# Mutating a minibinder against ribosomal protein bS18-alanine N-acetyltransferase

The target is [ribosomal protein bS18]-alanine N-acetyltransferase from Gammaproteobacteria.

Target sequence: MMPISLMSIEHLDKIHKIDQETNPSPWSFENLKSSLEVGHHGLVSLKNDKVIGFAMFSALPPECHILNIAVDKEYQGMGEGSLLLKYVLKQSKAMRIKKISLEVRINNLKAINFYKSFGFTEDAIRDKYYPGNPREDALLMSTAI

Starting binder, the first template: MTEEEKEKFEKLIKIAEEAAKELPEEDQKEAKKYLEEKKKKMGKESIFQHFFDLERYFFIGLDGKPREKAFAKFRNEAKKALS

In silico complex, binder last:
């Protein structure tokens, strides 16, 4: 089986669980479903037919924006996030994307360093972007491809 | 921002204003405030970033509450306007 597959409806329950366990502001199941229905792009990472990670992105060529990328906590640190991101880049190039952007929580240094290792650079700080008490700033990052 | 990008931004904002009418009434006032602030940032970001921001606002930006009707309306019309 291929380690990375296109996301589909039957993956959403597992994706929702991963998001709830990894995302401080998780998406509802209905948001995940609506994202697929409106034509956002999704990839899943599979191990022994189990979804262990996912990525979702919105494309408007020549740009795209990564909406969410996550790996099941039990499988983190094994290169699965890197593999997911590599496939997002690969699919984006096939769609004639020239620039990929994302937001990340300003204090998530691990994620920021991960994106920098793929050539992402810091573009701007988005004040009070993420919900919470207090609300948290986001770092807007991008890379040319 | 080019003149072409200004026209696209104005279309994008108008589409967002119409999509906001699909929100529950308690959210419409907050959305109006958000859109007024977005207008002030027209030249600070690319048209693509404005699109992604607005898309995400209707998707999860209202304190994580799904607003599926407004989201679908915005995305559908905005993609046409920017294509």
């Amino acid at each position: 089986m291929m380690p990375i597959s296109l996301m589909s409806i039957e993956h959403l329950d597992k994706i929702h669980k991963i998001d709830q366990e990894t995302n401080p502001s998780p998406w509802s199941f209905e948001n995940l479903k609506s994202s697929l229905e409106v034509g956002h792009h999704g990839l899943v990472s599979l191990k022994n037919d189990k979804v262990i990670g996912f990525a979702m992105f919105s494309a408007l060529p020549p740009e795209c924006h990564i909406l969410n990328i996550a790996v099941d906590k039990e499988y983190q640190g094994m290169g699965e996030g890197s593999l997911l991101l590599k496939y997002v880049l690969k699919q984006s190039k096939a769609m004639r994307i020239k620039k990929i952007s994302l937001e990340v929580r300003i204090n998530n240094l691990k994620a920021i360093n991960f994106y920098k290792s793929f050539g992402f650079t810091e573009d701007a700080i988005r004040d009070k972007y993420y919900p919470g008490n207090p609300r948290e700033d986001a770092l807007l990052m991008s890379t040319a491809i | 921002m080019t003149e072409e990008e200004k026209e696209k931004f104005e279309k994008l904002i108008k589409i967002a204003e119409e999509a906001a009418k699909e929100l529950p009434e308690e959210d419409q006032k907050e959305a109006k405030k958000y859109l007024e602030e977005k207008k002030k940032k027209m030249g600070k970001e690319s048209i693509f970033q404005h699109f992604f921001d607005l898309e995400r606002y209707f998707f999860i930006g209202l304190d994580g509450k799904p607003r599926e009707k407004a989201f679908a309306k915005f995305r559908n019309e905005a993609k046409k306007a920017l294509s």

All structures and binding outcomes here are computational predictions, not measurements.

## Step 1: F48T and E55I

What happens when two residues in the binder's helix 3 become β-branched?

Result: The mutant underperforms the template in silico by a wide margin. In the template, Phe48 rests against target Leu60, Pro62 and Glu63, while Glu55 hydrogen-bonds to target His40 and Ser58. Isoleucine cannot make those side-chain bonds, and both replacements suit helices less well. The mutant has no reliable docked structure, so the cause is uncertain.

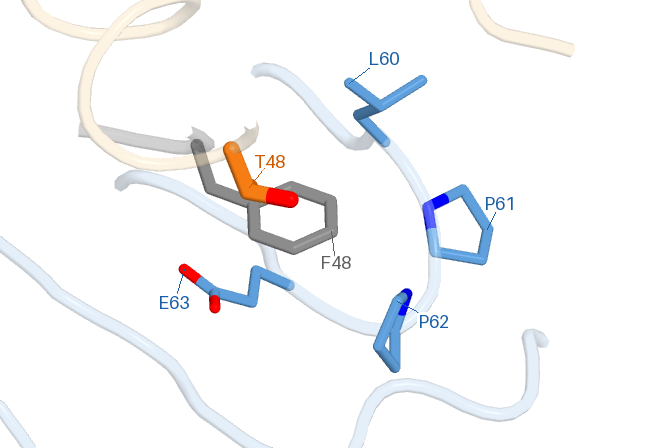
F48T near target Leu60, Pro62 and Glu63, with the old side chain gray, the new one orange and target residues blue. Only one of the repeated predictions is pictured each time, with dashes for its possible hydrogen bonds; the text follows the consensus of the predictions, so the two can differ.

## Step 2: S46D and F48L

How does leucine fare at binder position 48, with aspartate in the preceding loop?

Result: This pair is predicted to destabilize the complex severely. Ser46 lies at the fringe of target Glu63, which an aspartate might repel, and leucine offers less surface than phenylalanine. Again the binder cannot be placed reliably, leaving both explanations tentative.

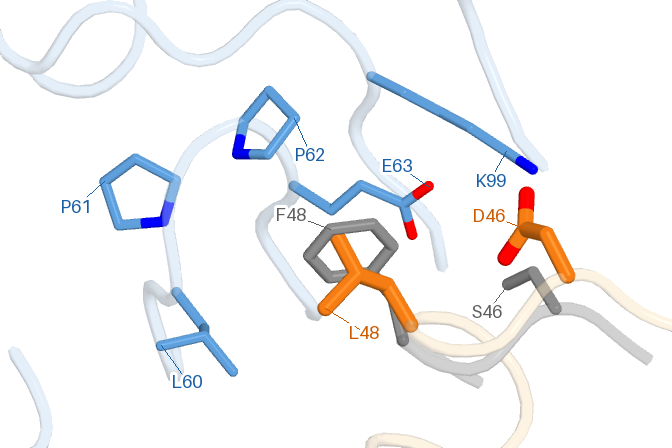
F48L and S46D near target Leu60, Pro62, Glu63 and Lys99.

## Step 3: Q49E and R75K

Do an acid in helix 3 and a shorter basic residue in helix 4 help?

Result: The mutant underperforms in silico. Gln49 leans on target Leu140, which Glu49 only grazes. Lys75 retains arginine's contact with target Val38 and hydrogen bond to Ser58, but loses the bond to the Val38 backbone. Either loss could matter.

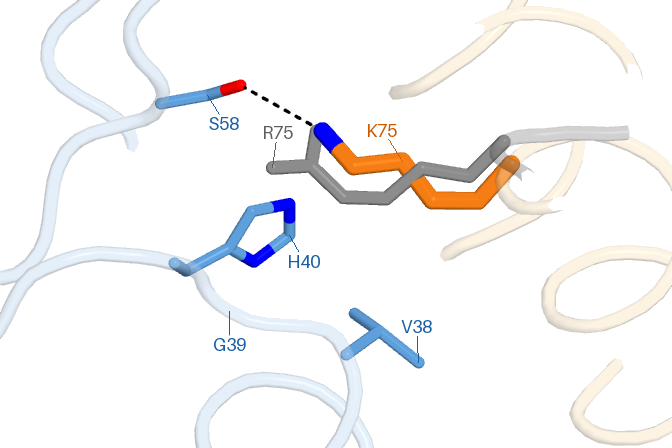
R75K beside target Val38, Gly39, His40 and Ser58.

## Step 4: Q49R and E68L

What if binder position 49 turns positive while helix 4 sheds an acid?

Result: These mutations are predicted to stabilize the complex, and the mutant becomes the template. Arg49 keeps the contact with target Leu140 and adds hydrogen bonds to His65 and Ser101, plus a salt bridge with Glu103, which binder Arg56 gives up. These gains may outweigh sitting near the target's positive Arg126.

Leu68 lies against target Ser34, where Glu68 made a hydrogen bond, and removes a negative charge near target Glu30. Both mutations could contribute.

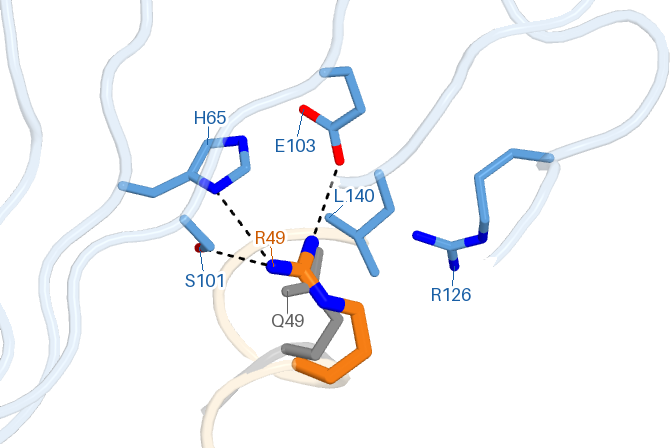
Q49R among target His65, Ser101, Glu103, Arg126 and Leu140.

## Step 5: K38L and F51Y

Is it useful to remove a charge from helix 2 and add a hydroxyl to helix 3?

Result: The mutant roughly matches the template in silico and is not kept. Leu38 removes a like charge near target Arg126 but makes no lasting contact. Tyr51 covers target Leu60 as Phe51 does, and its hydroxyl finds no partner on the target.

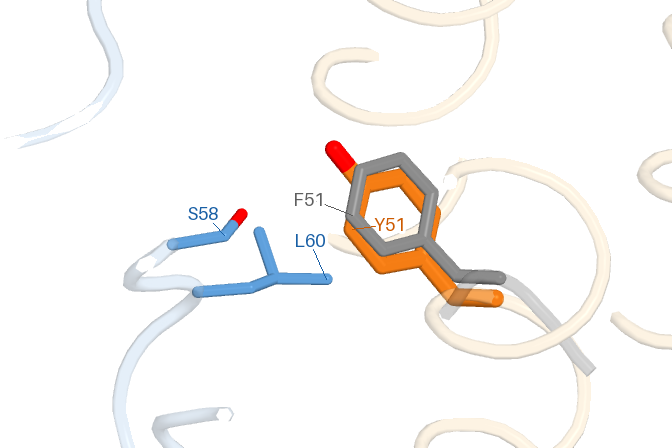
F51Y beside target Ser58 and Leu60.

## Step 6: E45I and D63A

Can two acidic loop residues in the binder turn nonpolar?

Result: The pair is predicted to destabilize the complex. Glu45 forms a salt bridge with target Arg126, and Ile45 offers nothing in its place. Neither Asp63 in this template nor Ala63 holds a steady target contact. The lost bridge is one possible cause, though altered loop shape is another.

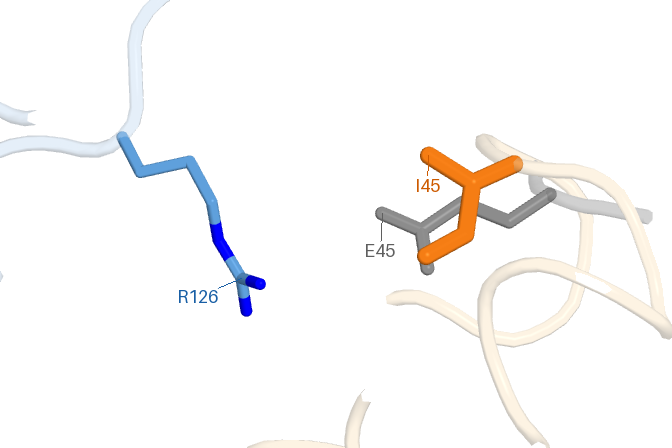
E45I near target Arg126.

## Step 7: F59Y and L68M

What comes of tyrosine in helix 3 and a flexible methionine in helix 4?

Result: Predicted stability is essentially unchanged, so the template stays. Phe59 touches target Trp27, Asn31 and Ser35, whereas Tyr59 keeps only Trp27. Met68 reaches target Val38 as well as Ser34, perhaps compensating. Binder Glu45 also loses its salt bridge, which suggests that this bridge is not essential.

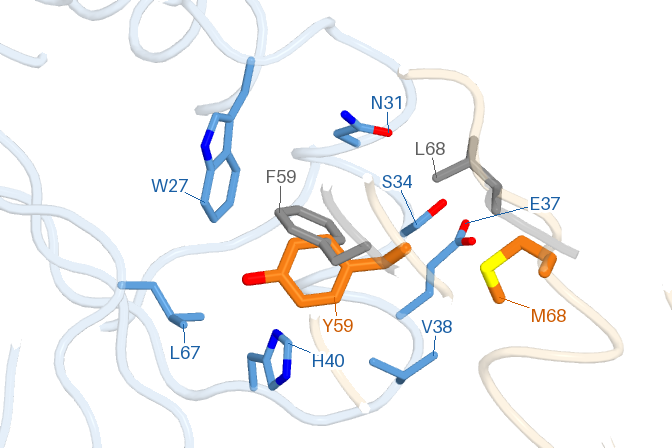
F59Y and L68M near target Trp27, Asn31, Ser34 and Val38.

## Step 8: F48Y and R75Y

How do tyrosines at binder positions 48 and 75 compare?

Result: The mutant outperforms the template in silico and replaces it. Tyr48 preserves the contacts with target Leu60, Pro62 and Glu63. Tyr75 gives up arginine's hydrogen bonds to target Ser58 and the backbone of Val38 and Gly39, but still lies against Val38 and His40, a surface that plausibly suits a flat ring.

Elsewhere, binder Phe59 gains a backbone hydrogen bond to target Asn31, and binder Lys79 bonds to the backbone of target Ala59. The benefit may come from this wider adjustment.

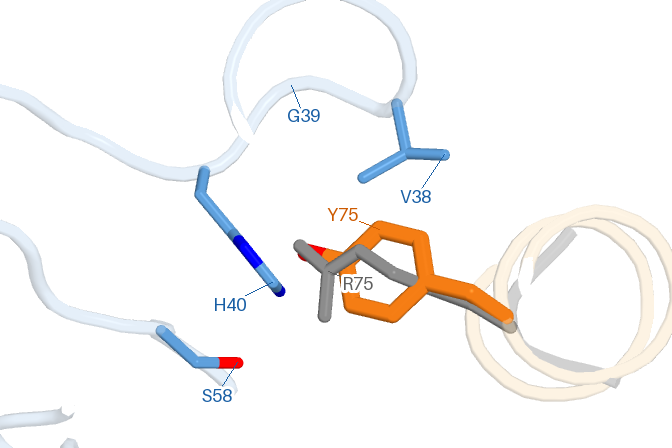
R75Y beside target Val38, Gly39, His40 and Ser58.

## Step 9: Y48N and N76I

Can a small polar residue serve at binder position 48, alongside isoleucine in helix 4?

Result: The two designs are about level in silico, and the template stands. Asn48 loses target Pro62 but still touches Leu60 and Glu63, adding a hydrogen bond to the Leu60 backbone. A ring is apparently optional here. Asn76 only brushes target Val38, and Ile76 has no stable contact.

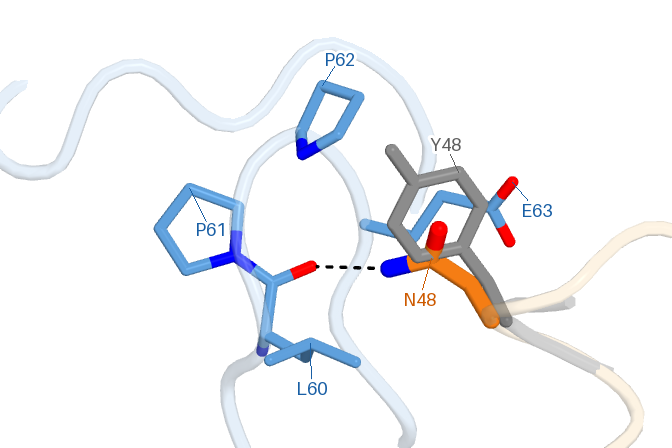
Y48N beside target Leu60, Pro61, Pro62 and Glu63.

## Step 10: E55R and Y75F

What follows from reversing the charge at binder position 55 and removing the hydroxyl at 75?

Result: Together they are predicted to destabilize the complex. Arg55 loses glutamate's hydrogen bonds to target His40 and Ser58 and hardly reaches either residue. Phe75 retains the contacts with target Val38 and His40, making position 55 the likelier cause. Binder Phe52 also separates from target Leu60, and Lys79 loses its bond.

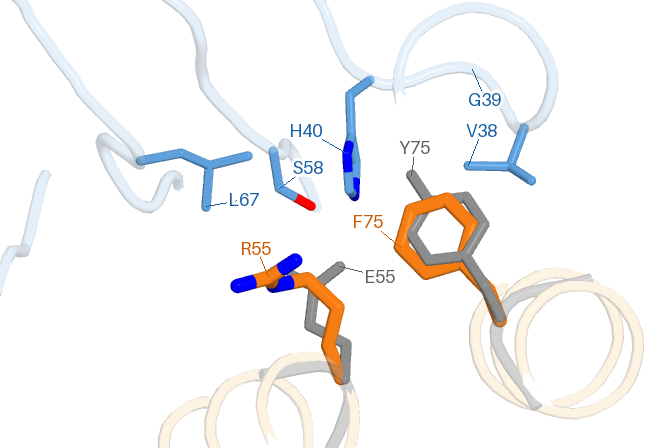
Y75F and E55R near target Val38, His40, Ser58 and Leu67.

## Step 11: Y48M and L62Q

How does methionine do at binder position 48, with glutamine in the loop after helix 3?

Result: This mutant underperforms in silico. Met48 keeps target Leu60 and Glu63 but misses Pro62, a loss tolerated in step 9. More telling may be that Gln62 lacks the backbone hydrogen bond from Leu62 to target Arg135. Binder Phe52, Leu68 and Lys79 lose contacts too.

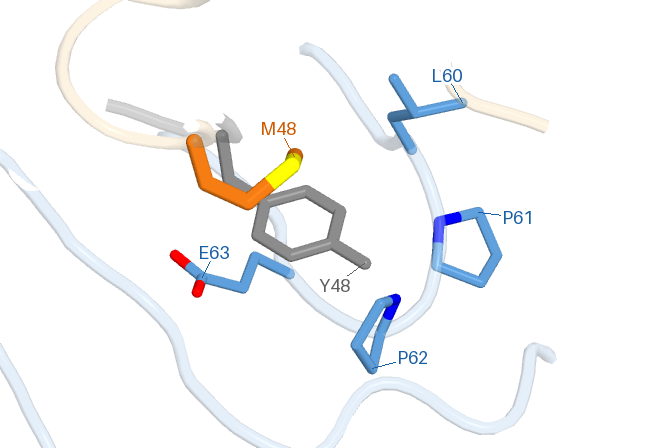
Y48M beside target Leu60, Pro61, Pro62 and Glu63.

## Step 12: D53E and R56D

What if helix 3 gets a longer acid at position 53 and a new one at 56?

Result: The prediction is a destabilized complex. Glu53 preserves aspartate's salt bridge with target Arg126. Asp56 hydrogen-bonds to target His65 and Tyr129, but no longer lies along Tyr129 as arginine does, and it brings negative charge near Glu103. Repulsion and lost packing probably outweigh the added bond.

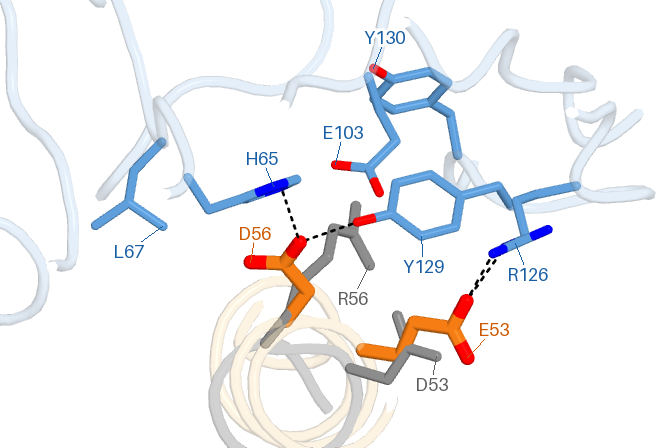
R56D and D53E near target His65, Glu103, Arg126 and Tyr129.

## Step 13: Y48P and F59M

Can helix 3 trade two aromatic rings for proline and methionine?

Result: The mutant is on a par with the template in silico and is not adopted. Pro48 still meets target Leu60 and Glu63, and it sits near the helix's start, where proline is often tolerated. Met59 keeps target Trp27 and exchanges Asn31 and Ser35 for His40. A new hydrogen bond from binder Ser46 to target Glu63 may offset the losses.

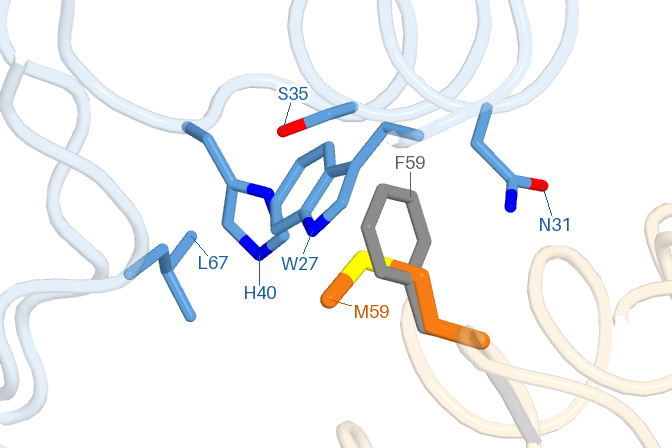
F59M among target Trp27, Asn31, Ser35 and His40.

## Step 14: F51M and D63R

What do methionine in helix 3 and a charge reversal in the following loop achieve?

Result: The pair underperforms in silico. Met51 still touches target Leu60. Arg63, like Asp63, only skims target Pro131 and Arg135, though its charge may be unwelcome near the latter. Binder Arg56 gains contacts while Phe52 and Lys79 lose some, so no single explanation emerges.

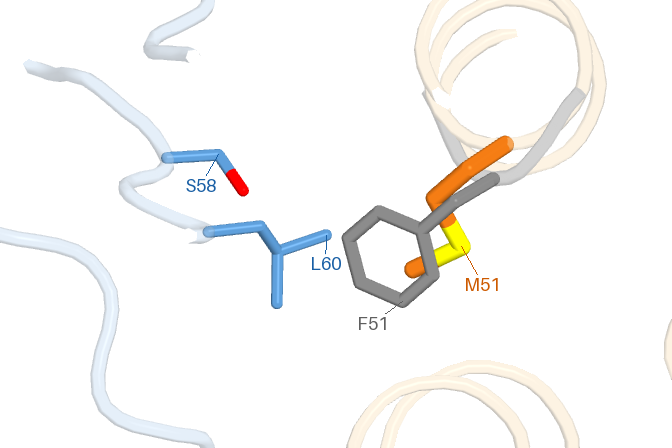
F51M beside target Ser58 and Leu60.

## Step 15: A19I and K38R

What is the effect of larger side chains in helices 1 and 2?

Result: The mutations are predicted to stabilize the complex, making this the new template. The contacts do not explain why. Neither Ala19 nor Ile19 steadily touches the target, Arg38 brings a like charge near target Arg126, and binder Glu45 loses its salt bridge. Better packing within the binder is one untested possibility.

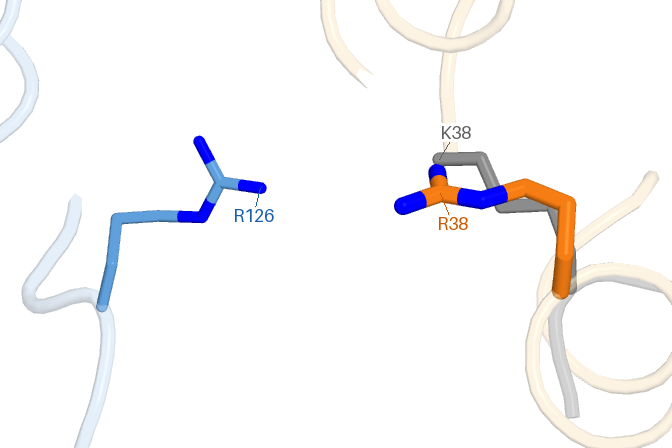
K38R near target Arg126.

## Step 16: R49S and Y75K

How do serine at binder position 49 and lysine at 75 perform?

Result: The mutant underperforms heavily in silico. Ser49 hydrogen-bonds to target Arg126 but gives up arginine's interactions with Ser101, Glu103 and Leu140. Lys75 makes only glancing contact with target Val38 and His40, where tyrosine sits snugly. Weakening two separate patches at once probably accounts for the size of the drop.

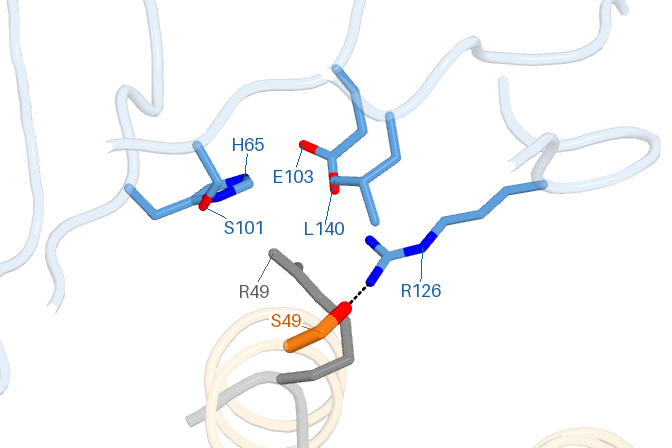
R49S among target His65, Ser101, Glu103, Arg126 and Leu140.

## Step 17: F59Y and I60L

What happens with two conservative swaps at the end of helix 3?

Result: They are predicted to destabilize the complex sharply. Tyr59 again keeps target Trp27 while losing Asn31 and Ser35. Leu60 of the binder leaves Trp27, which Ile60 touches, and only grazes Asn31. Since F59Y was tolerated in step 7, suspicion falls on I60L or the combination, although that step used a different template and partner mutation.

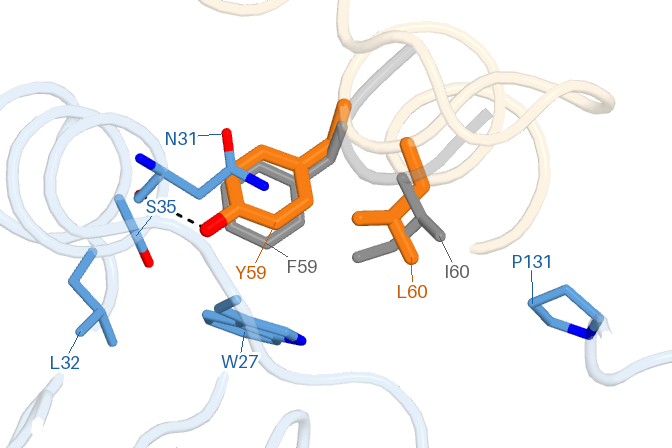
F59Y and I60L near target Trp27, Asn31 and Ser35.

## The final design

The best design is the template from step 15, carrying A19I, K38R, F48Y, Q49R, E68L and R75Y. It outperforms the starting binder in silico by a wide margin, and its interface is predicted with confidence.

Final sequence: MTEEEKEKFEKLIKIAEEIAKELPEEDQKEAKKYLEERKKKMGKESIYRHFFDLERYFFIGLDGKPRLKAFAKFYNEAKKALS

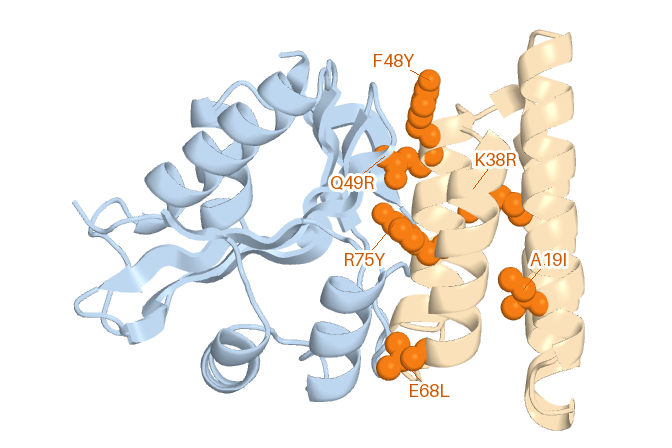
The final complex, with the target pale blue, the binder pale orange and side chains that differ from the start as orange spheres.

## What the predictions favor

Binder helices 3 and 4 carry the interface. Because mutations came in pairs, preferences at individual positions are inferences.

The predictions favor nonpolar cover for target Leu60, supplied by binder Tyr48, Phe51, Phe52 and Leu82. Phe52, never mutated, also spans target Ser58, Glu63, Cys64 and His65. Position 48 is permissive in some settings, accepting asparagine or proline, although designs with threonine, leucine or methionine there underperform.

Along the target's helical face, the favored binder has Phe59 and Ile60 against Trp27, an uncharged residue at 68 near Glu30 and Ser34, and aromatic rings at 71 and 75 over Val38 and His40.

The polar patches favor matched partners: binder Arg49 for target Ser101 and Glu103, an acid at 53 for Arg126, Glu55 for His40 and Ser58, and Arg56 along Tyr129.

The predictions argue against acids at binder positions 49 and 56 near target Glu103, serine at 49, replacing Glu55, lysine at 75, and combining F59Y with I60L. They also favor leaving the binder's loop residues Leu62 and Asp63 intact.